User: The nanobody covers a helix around Glu35 of its target, a MoaD/ThiS family protein, and loops around Asp52 and Ser72. Numbering is sequential along each chain, not an antibody scheme.

Target: MPVEIRLYGRLRDAAGVKSVTRTPPEGTTVSTLLESLGKEYPELAEQLFDDDGTVRNRVIVRKNRTTLDALSVPVDDGDRIAVATQVVGGGHTPPGTGFDQ

Starting binder: QVQLQESGGGLVQAGGSLTLSCAVSGLTIGTYLMGWFRQAPGKEREFVAAIGAAGLLAYYTDSVKGRFTISRDNAKNTVFLQMNSLKPEDTAVYYCAARQWPGVTRRGSRDYYSYWGQGTQVTVSS

Folding the sequences together gives this model.
Amino acid sequence: MPVEIRLYGRLRDAAGVKSVTRTPPEGTTVSTLLESLGKEYPELAEQLFDDDGTVRNRVIVRKNRTTLDALSVPVDDGDRIAVATQVVGGGHTPPGTGFDQ
Amino acid sequence: QVQLQESGGGLVQAGGSLTLSCAVSGLTIGTYLMGWFRQAPGKEREFVAAIGAAGLLAYYTDSVKGRFTISRDNAKNTVFLQMNSLKPEDTAVYYCAARQWPGVTRRGSRDYYSYWGQGTQVTVSS
């Protein structure tokens, strides 16, 4: 039942790992999963959240290759969650992948 | 239909303590970022504190850090603000608020709190 969370770019640097694997409790959403990771990796929390607890506007989250519009979506068995920041210089361009290898 | 009801306000001397409660009905708070805001006379409503949906991360405006503690009990659908070492400048109407965490779009401001309480008055005398 594990869920893989892959981190890219500065988020990878902040956490010091490329990915983590979790078996979250039933009822976990993407937002609560990110909250738990931020608790575990304080420098990652600083990159994910603003001073008021809102998700920073450059953060991009995909669940199973789908970019999420909202983070209160459930996490299911075997999900792959990818988290990145938007690439600089593409403000009016459709989001490029912030998900480099 | 959705109601956020604050309680626990009142008059207290400087250095004292109060606990505010926010009981929520019509909404299950377990997926919401919950926050406290305050508004002093003649001032704009300002952020005080917020707590993540799982209750693992909390955020505070600088002037209350170390004195105020936000907490939540999702089973009771209730949010709390413990206020210690109160100062006259803490005098305000305190509002409970709720928002869902947005996607990765530009929705991170106070303007995106969808639900608000009616407020409870806190008055700190010198």
């Amino acid at each position: 039942m594990p869920v893989e969370i892959r981190l890219y770019g500065r988020l990878r640097d902040a956490a010091g790992v490329k990915s983590v694997t979790r078996t979250p409790p039933e009822g976990t959403t993407v937002s609560t999963l990110l909250e738990s990771l931020g608790k575990e990796y304080p420098e990652l929390a600083e990159q994910l959240f603003d001073d008021d607890g809102t998700v920073r506007n450059r953060v991009i989250v995909r669940k199973n290759r789908t970019t999420l519009d909202a983070l209160s979506v459930p996490v299911d068995d075997g999900d792959r969650i990818a988290v990145a920041t938007q690439v600089v210089g593409g403000g009016h361009t459709p989001p490029g992948t912030g998900f480099d290898q | 239909q959705v109601q956020l009801q604050e309680s626990g306000g009142g008059l207290v001397q400087a250095g004292g303590s109060l606990t505010l409660s926010c009981a929520v009905s019509g909404l299950t708070i377990g997926t919401y970022l919950m926050g406290w805001f305050r508004q002093a006379p003649g001032k704009e409503r300002e952020f005080v504190a917020a707590i993540g949906a799982a209750g693992l991360l909390a955020y505070y405006t600088d002037s209350v850090k170390g004195r105020f503690t936000i907490s939540r009990d999702n089973a009771k659908n209730t949010v709390f603000l413990q206020m210690n070492s109160l100062k006259p400048e803490d005098t305000a109407v305190y509002y409970c608020a709720a928002r869902q965490w947005p996607g990765v779009t530009r929705r991170g401001s106070r303007d995106y709190y969808s639900y608000w309480g009616q407020g409870t008055q806190v008055t700190v005398s010198s």

What kind of evidence is there?

Model: Every structure and outcome here is computed, and none is measured.

User: The first trial changes binder Gly52 to Lys in CDR2, where the glycine grazes target Glu35. Is predicted binding better or worse?

Model: Far worse. No reliable pose emerges. Although lysine complements glutamate's charge, there is probably no room for it. The starting binder remains the working design.

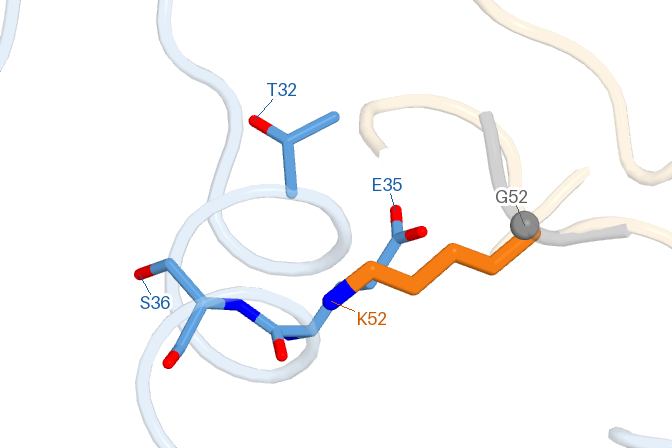
Gly52 to Lys, overlaid on the earlier pose near target Thr32, Glu35 and Ser36, with old side chains gray, new ones orange and target residues blue. Only one of the repeated predictions is pictured each time, with dashes for its possible hydrogen bonds; the description keeps to bonds found in a majority of the models.

User: CDR1's Leu33 rests against target Gly53 and Thr54. Would you expect Leu33 to His to help engagement?

Model: No, it should hinder it. Histidine only brushes Gly53, although binder Arg99 gains a hydrogen bond to Thr54. The flat, polar ring probably fits this loop less snugly. Leucine stays.

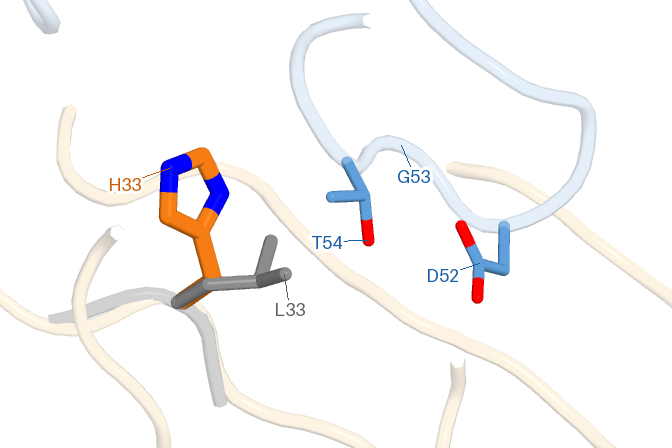
Leu33 to His beside target Asp52, Gly53 and Thr54.

User: Binder Gly55 and Leu56 make backbone hydrogen bonds to target Glu35, and Leu56 also packs against Glu35 and Ser36. Do Gly55 to Gln and Leu56 to Asp together affect binding at all?

Model: Yes, they greatly weaken predicted binding, leaving no dependable pose. Glutamine may distort the turn, or aspartate may repel Glu35. Neither is kept.

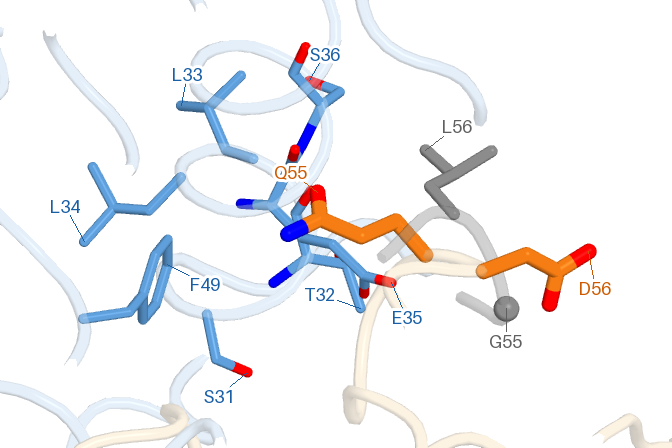
Gly55 to Gln and Leu56 to Asp, overlaid on the earlier pose near target Thr32, Glu35 and Ser36.

User: Binder Ala54 touches target Thr32 and bonds to Glu35 through its backbone, while CDR3's Val104 skims target Asp69. Categorise Ala54 to Leu with Val104 to Gly: affinity-enhancing, reducing or neutral.

Model: Affinity-enhancing, by prediction, and this becomes the working design. Leu54 keeps those contacts and adds packing against Glu35, binder Leu56 reaches target Lys39, and Gly104 skims Asp69 and Ala70. Fuller helix coverage or a more flexible CDR3 could be responsible.

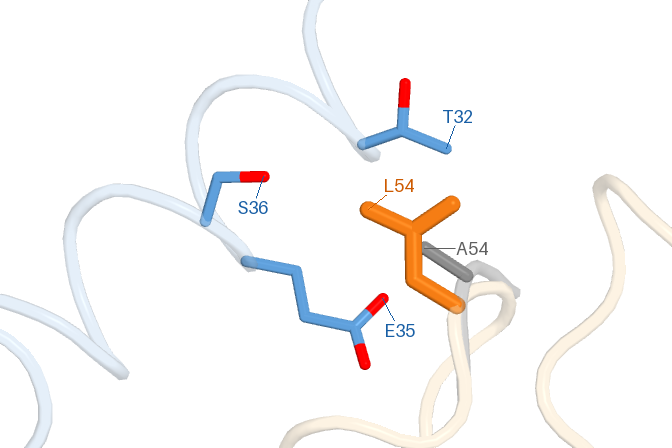
Ala54 to Leu beside target Thr32, Glu35 and Ser36.

User: Binder Gly52 grazes target Glu35, and Ala53 bonds to it through the backbone. Does Gly52 to Phe with Ala53 to Lys weaken binding?

Model: Yes, severely in the prediction, so both are dropped. No convincing pose appears, perhaps because the added bulk keeps CDR2's backbone away from Glu35.

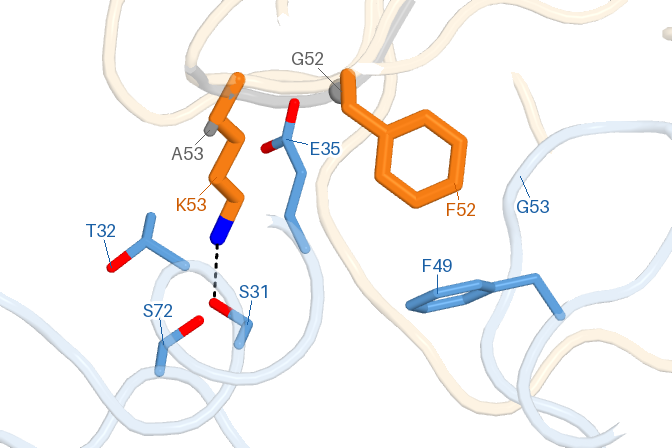
Gly52 to Phe and Ala53 to Lys near target Ser31, Thr32, Glu35 and Phe49.

User: CDR3's Pro102 and Gly103 have no lasting target contacts. Is Pro102 to Thr with Gly103 to Val likely to hurt the interaction?

Model: No, it should help, and both join the working design. Thr102 touches the target only lightly, but Val103 packs against target Asn57 and Leu71. Backbone hydrogen bonds now link binder Trp101, Val103 and Gly104 to target Leu71, Asp69 and Val55, respectively. The pair seems to reshape CDR3 for backbone pairing.

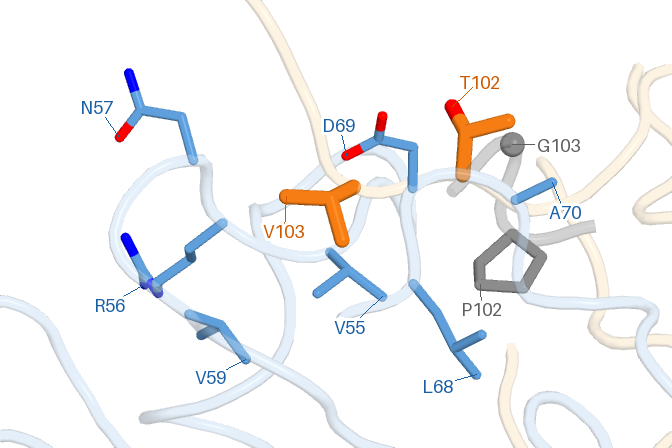
Pro102 to Thr and Gly103 to Val near target Val55, Asn57 and Asp69, with the old binder overlaid on the new pose.

User: Binder Tyr59 lies against target Phe49, Asp51, Asp52 and Gly53, and Ser109 hydrogen-bonds to Asp52. Does Tyr59 to Ile with Ser109 to Gly leave predicted binding better or worse?

Model: Much worse, so neither stays. Ile59 reaches only the aspartates, Gly109 loses the hydrogen bond, and binder Leu57 slips off target Gly38 and Lys39. Losing either the broad ring or the serine hydroxyl could loosen the grip.

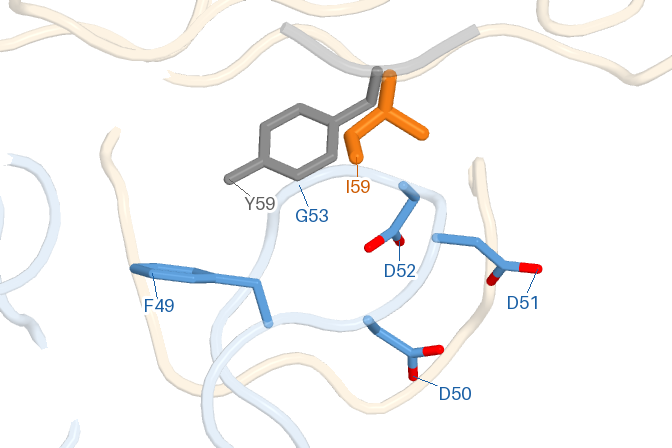
Tyr59 to Ile beside the target loop from Phe49 to Gly53.

User: Binder Val103 packs against target Asn57 and Leu71 and pairs with Asp69's backbone. Would you expect Val103 to Ile to help?

Model: No, modelled engagement seems unaffected. Isoleucine adds contact with target Val55 but loses the Asp69 bond, plausibly an even trade. Valine stays.

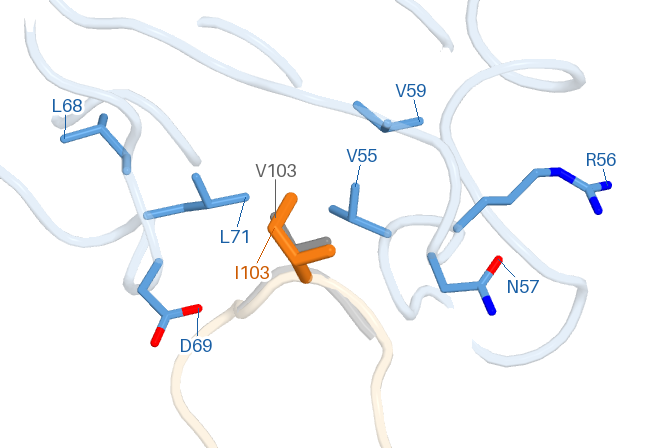
Val103 to Ile near target Val55, Asn57, Asp69 and Leu71.

User: Binder Trp101 touches target Ser31, Glu35 and Phe49 and hydrogen-bonds to the backbones of Gly53 and Leu71. Does Trp101 to Pro do anything to binding?

Model: Yes, it strengthens predicted binding and enters the working design. Proline packs against Ser31 and Leu71 and keeps the Leu71 bond. Binder Gln100 gains a hydrogen bond to target Ser72, Thr102 pairs with Val55's backbone, and Leu33 meets Gly53. A smaller, stiffer residue may let its neighbours settle closer.

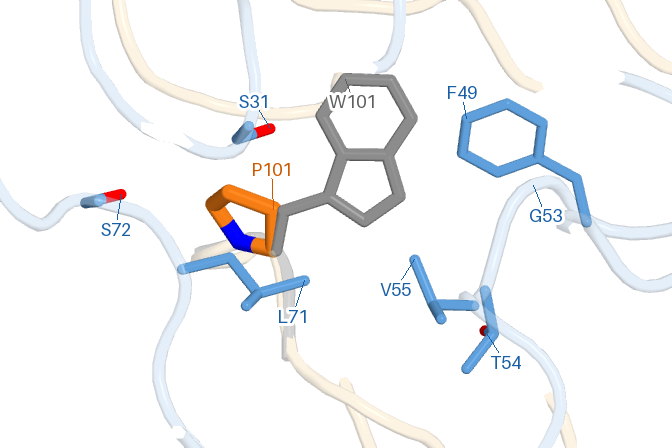
Trp101 to Pro near target Ser31, Phe49, Gly53 and Leu71.

User: Binder Leu33 touches target Gly53, while Tyr59 spans the Phe49 loop. How would you categorise Leu33 to Pro with Tyr59 to Asp?

Model: Strongly affinity-reducing, as computed, so both are discarded. Pro33 loses steady contact, Asp59 touches only target Asp51, and the Gln100 and Thr102 bonds vanish. Aspartate probably suits this acidic loop poorly, and proline may also distort CDR1.

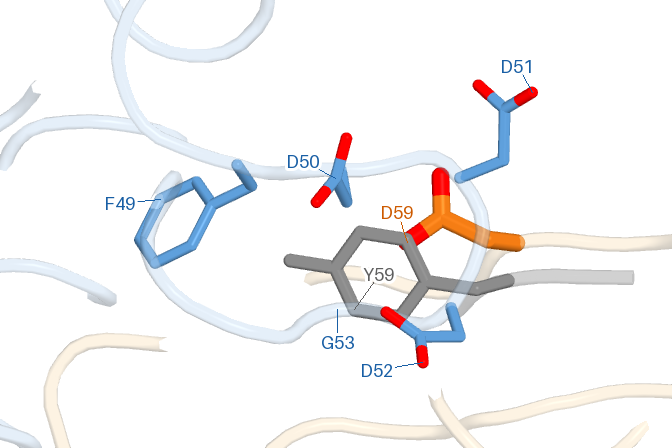
Tyr59 to Asp beside target Phe49, Asp50, Asp51 and Asp52.

User: Binder Gly52 skims target Glu35. Leu57 bonds to Glu35 through its backbone and packs against Glu35, Gly38, Lys39 and Phe49. Does Gly52 to Ala with Leu57 to Tyr weaken binding?

Model: Yes, the predicted loss is large, and neither is kept. Ala52 presses on Glu35. Tyr57 reaches target Ala45 and bonds to the Gly38 and Lys39 backbones, but loses Phe49 and the Glu35 bond. Binder Tyr59 also leaves Phe49, suggesting that extra bulk displaces CDR2.

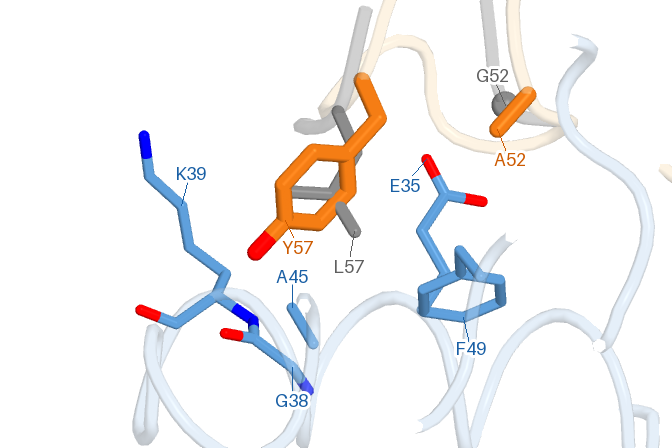
Gly52 to Ala and Leu57 to Tyr near target Glu35, Gly38, Lys39, Ala45 and Phe49.

User: Binder Leu56 contacts target Glu35 and Lys39, and Pro101 contacts Ser31 and Leu71. Is Leu56 to Ile with Pro101 to Trp likely to hurt?

Model: Yes, it likely hurts a great deal, so the working design stands. Ile56 keeps leucine's contacts and Trp101 regains Glu35 and Phe49, but binder Leu57 and Thr102 lose their backbone bonds. This fits the earlier preference for proline, though isoleucine may contribute.

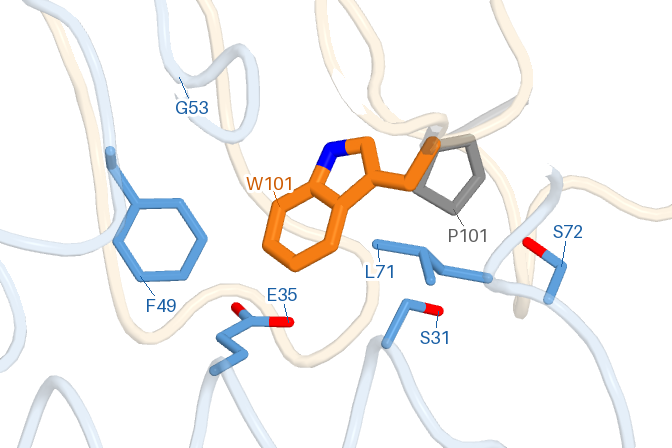
Pro101 to Trp near target Ser31, Glu35, Phe49 and Leu71.

User: Binder Leu54 touches target Thr32 and Glu35, and CDR3's Tyr112 rests on target Thr54. Is predicted binding better or worse after Leu54 to Ile with Tyr112 to Ser?

Model: Far worse, and both are dropped. Ile54 keeps its packing but loses the backbone bond to Glu35. Ser112 makes no steady contact, probably being too short. This trial alone cannot apportion the loss.

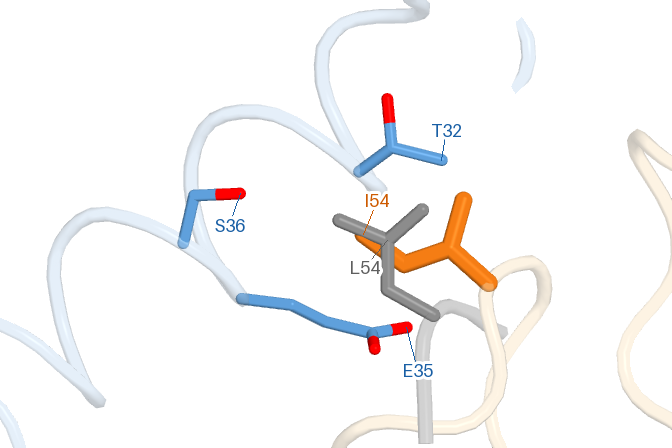
Leu54 to Ile beside target Thr32, Glu35 and Ser36.

User: Binder Tyr59 covers the target's Phe49 loop, and Gly104 pairs with target Val55's backbone. Would you expect Tyr59 to Glu with Gly104 to Ile to help?

Model: No, it should hinder engagement greatly, and neither stays. There is no credible pose. Glutamate may repel the loop's aspartates, or isoleucine may obstruct backbone pairing.

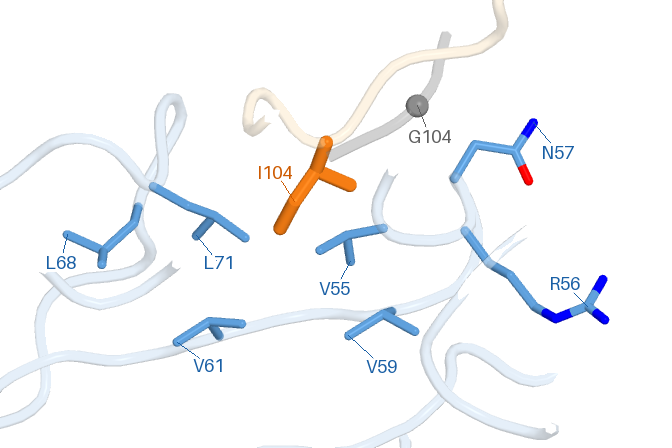
Gly104 to Ile near target Val55, Arg56, Asn57 and Leu71.

User: Binder Gly52 grazes target Glu35, while Leu54 packs against Thr32 and Glu35. Does Gly52 to Ser with Leu54 to Ile affect binding?

Model: Yes, it weakens predicted binding, so both are left out. Ile54 keeps leucine's contacts and Ser52 hydrogen-bonds to Glu35, but binder Leu57 and Thr102 lose their backbone bonds. Even serine may crowd this spot.

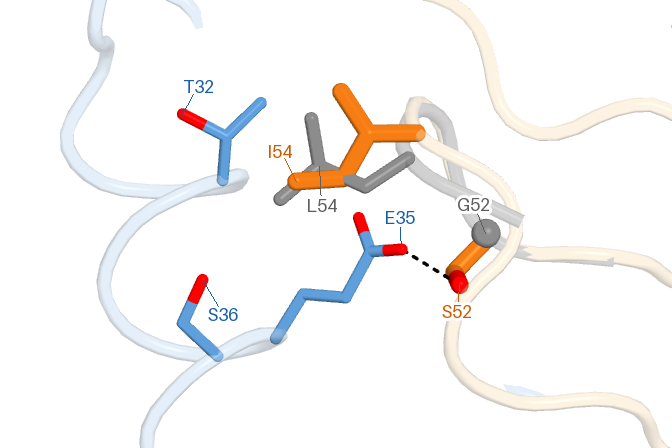
Gly52 to Ser and Leu54 to Ile beside target Thr32, Glu35 and Ser36.

User: Categorise Leu54 to Ile alone, where the binder's leucine packs against target Thr32 and Glu35 and bonds to Glu35 through its backbone.

Model: Affinity-neutral, by prediction, and leucine stays. The similarly sized isoleucine preserves those contacts. That points to Tyr112 to Ser and Gly52 to Ser as the likely causes of the losses when paired with this substitution.

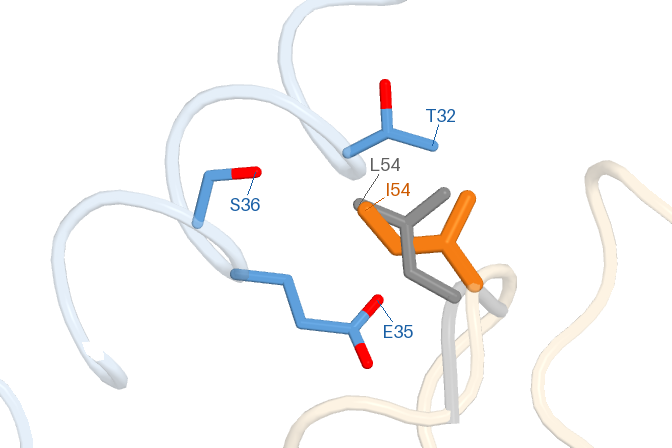
Leu54 to Ile alone beside target Thr32, Glu35 and Ser36.

User: Which design is best overall, and what does this target want?

Model: The best carries Ala54 to Leu, Trp101 to Pro, Pro102 to Thr, Gly103 to Val and Val104 to Gly. It has a confidently modelled interface and is predicted to bind far better than the start.

Final binder: QVQLQESGGGLVQAGGSLTLSCAVSGLTIGTYLMGWFRQAPGKEREFVAAIGALGLLAYYTDSVKGRFTISRDNAKNTVFLQMNSLKPEDTAVYYCAARQPTVGTRRGSRDYYSYWGQGTQVTVSS

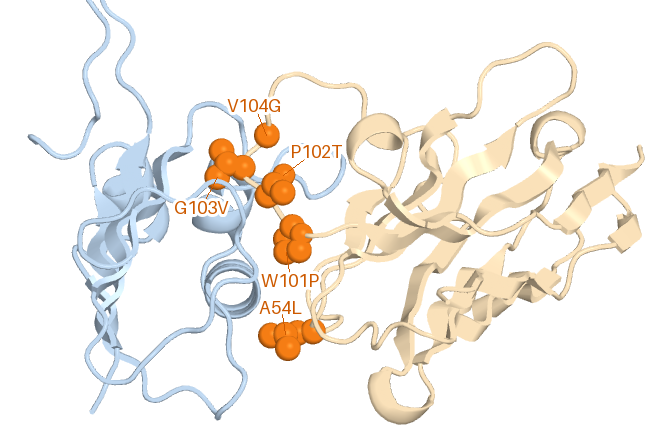
The final complex, with the target pale blue, the binder pale orange and side chains that differ from the start as orange spheres.

The predictions favor a CDR2 whose backbone, from positions 53 to 57, hydrogen-bonds to target Glu35. That goes with glycine at 52, leucine or isoleucine at 54, and leucines at 56 and 57 against the helix.

In CDR3, they favor backbone pairing with target Val55, Asp69 and Leu71, using proline at 101, threonine at 102, valine or isoleucine at 103 and glycine at 104. Binder Leu33, Tyr59 and Tyr112 supply broad surfaces against the target loop from Phe49 to Thr54, where Ser109 bonds to Asp52.

They argue against any side chain tried at binder position 52, histidine at 33, tryptophan at 101 and serine at 112. Acidic residues facing target Glu35 or the aspartate-rich loop also look unfavorable, though that evidence comes only from paired substitutions.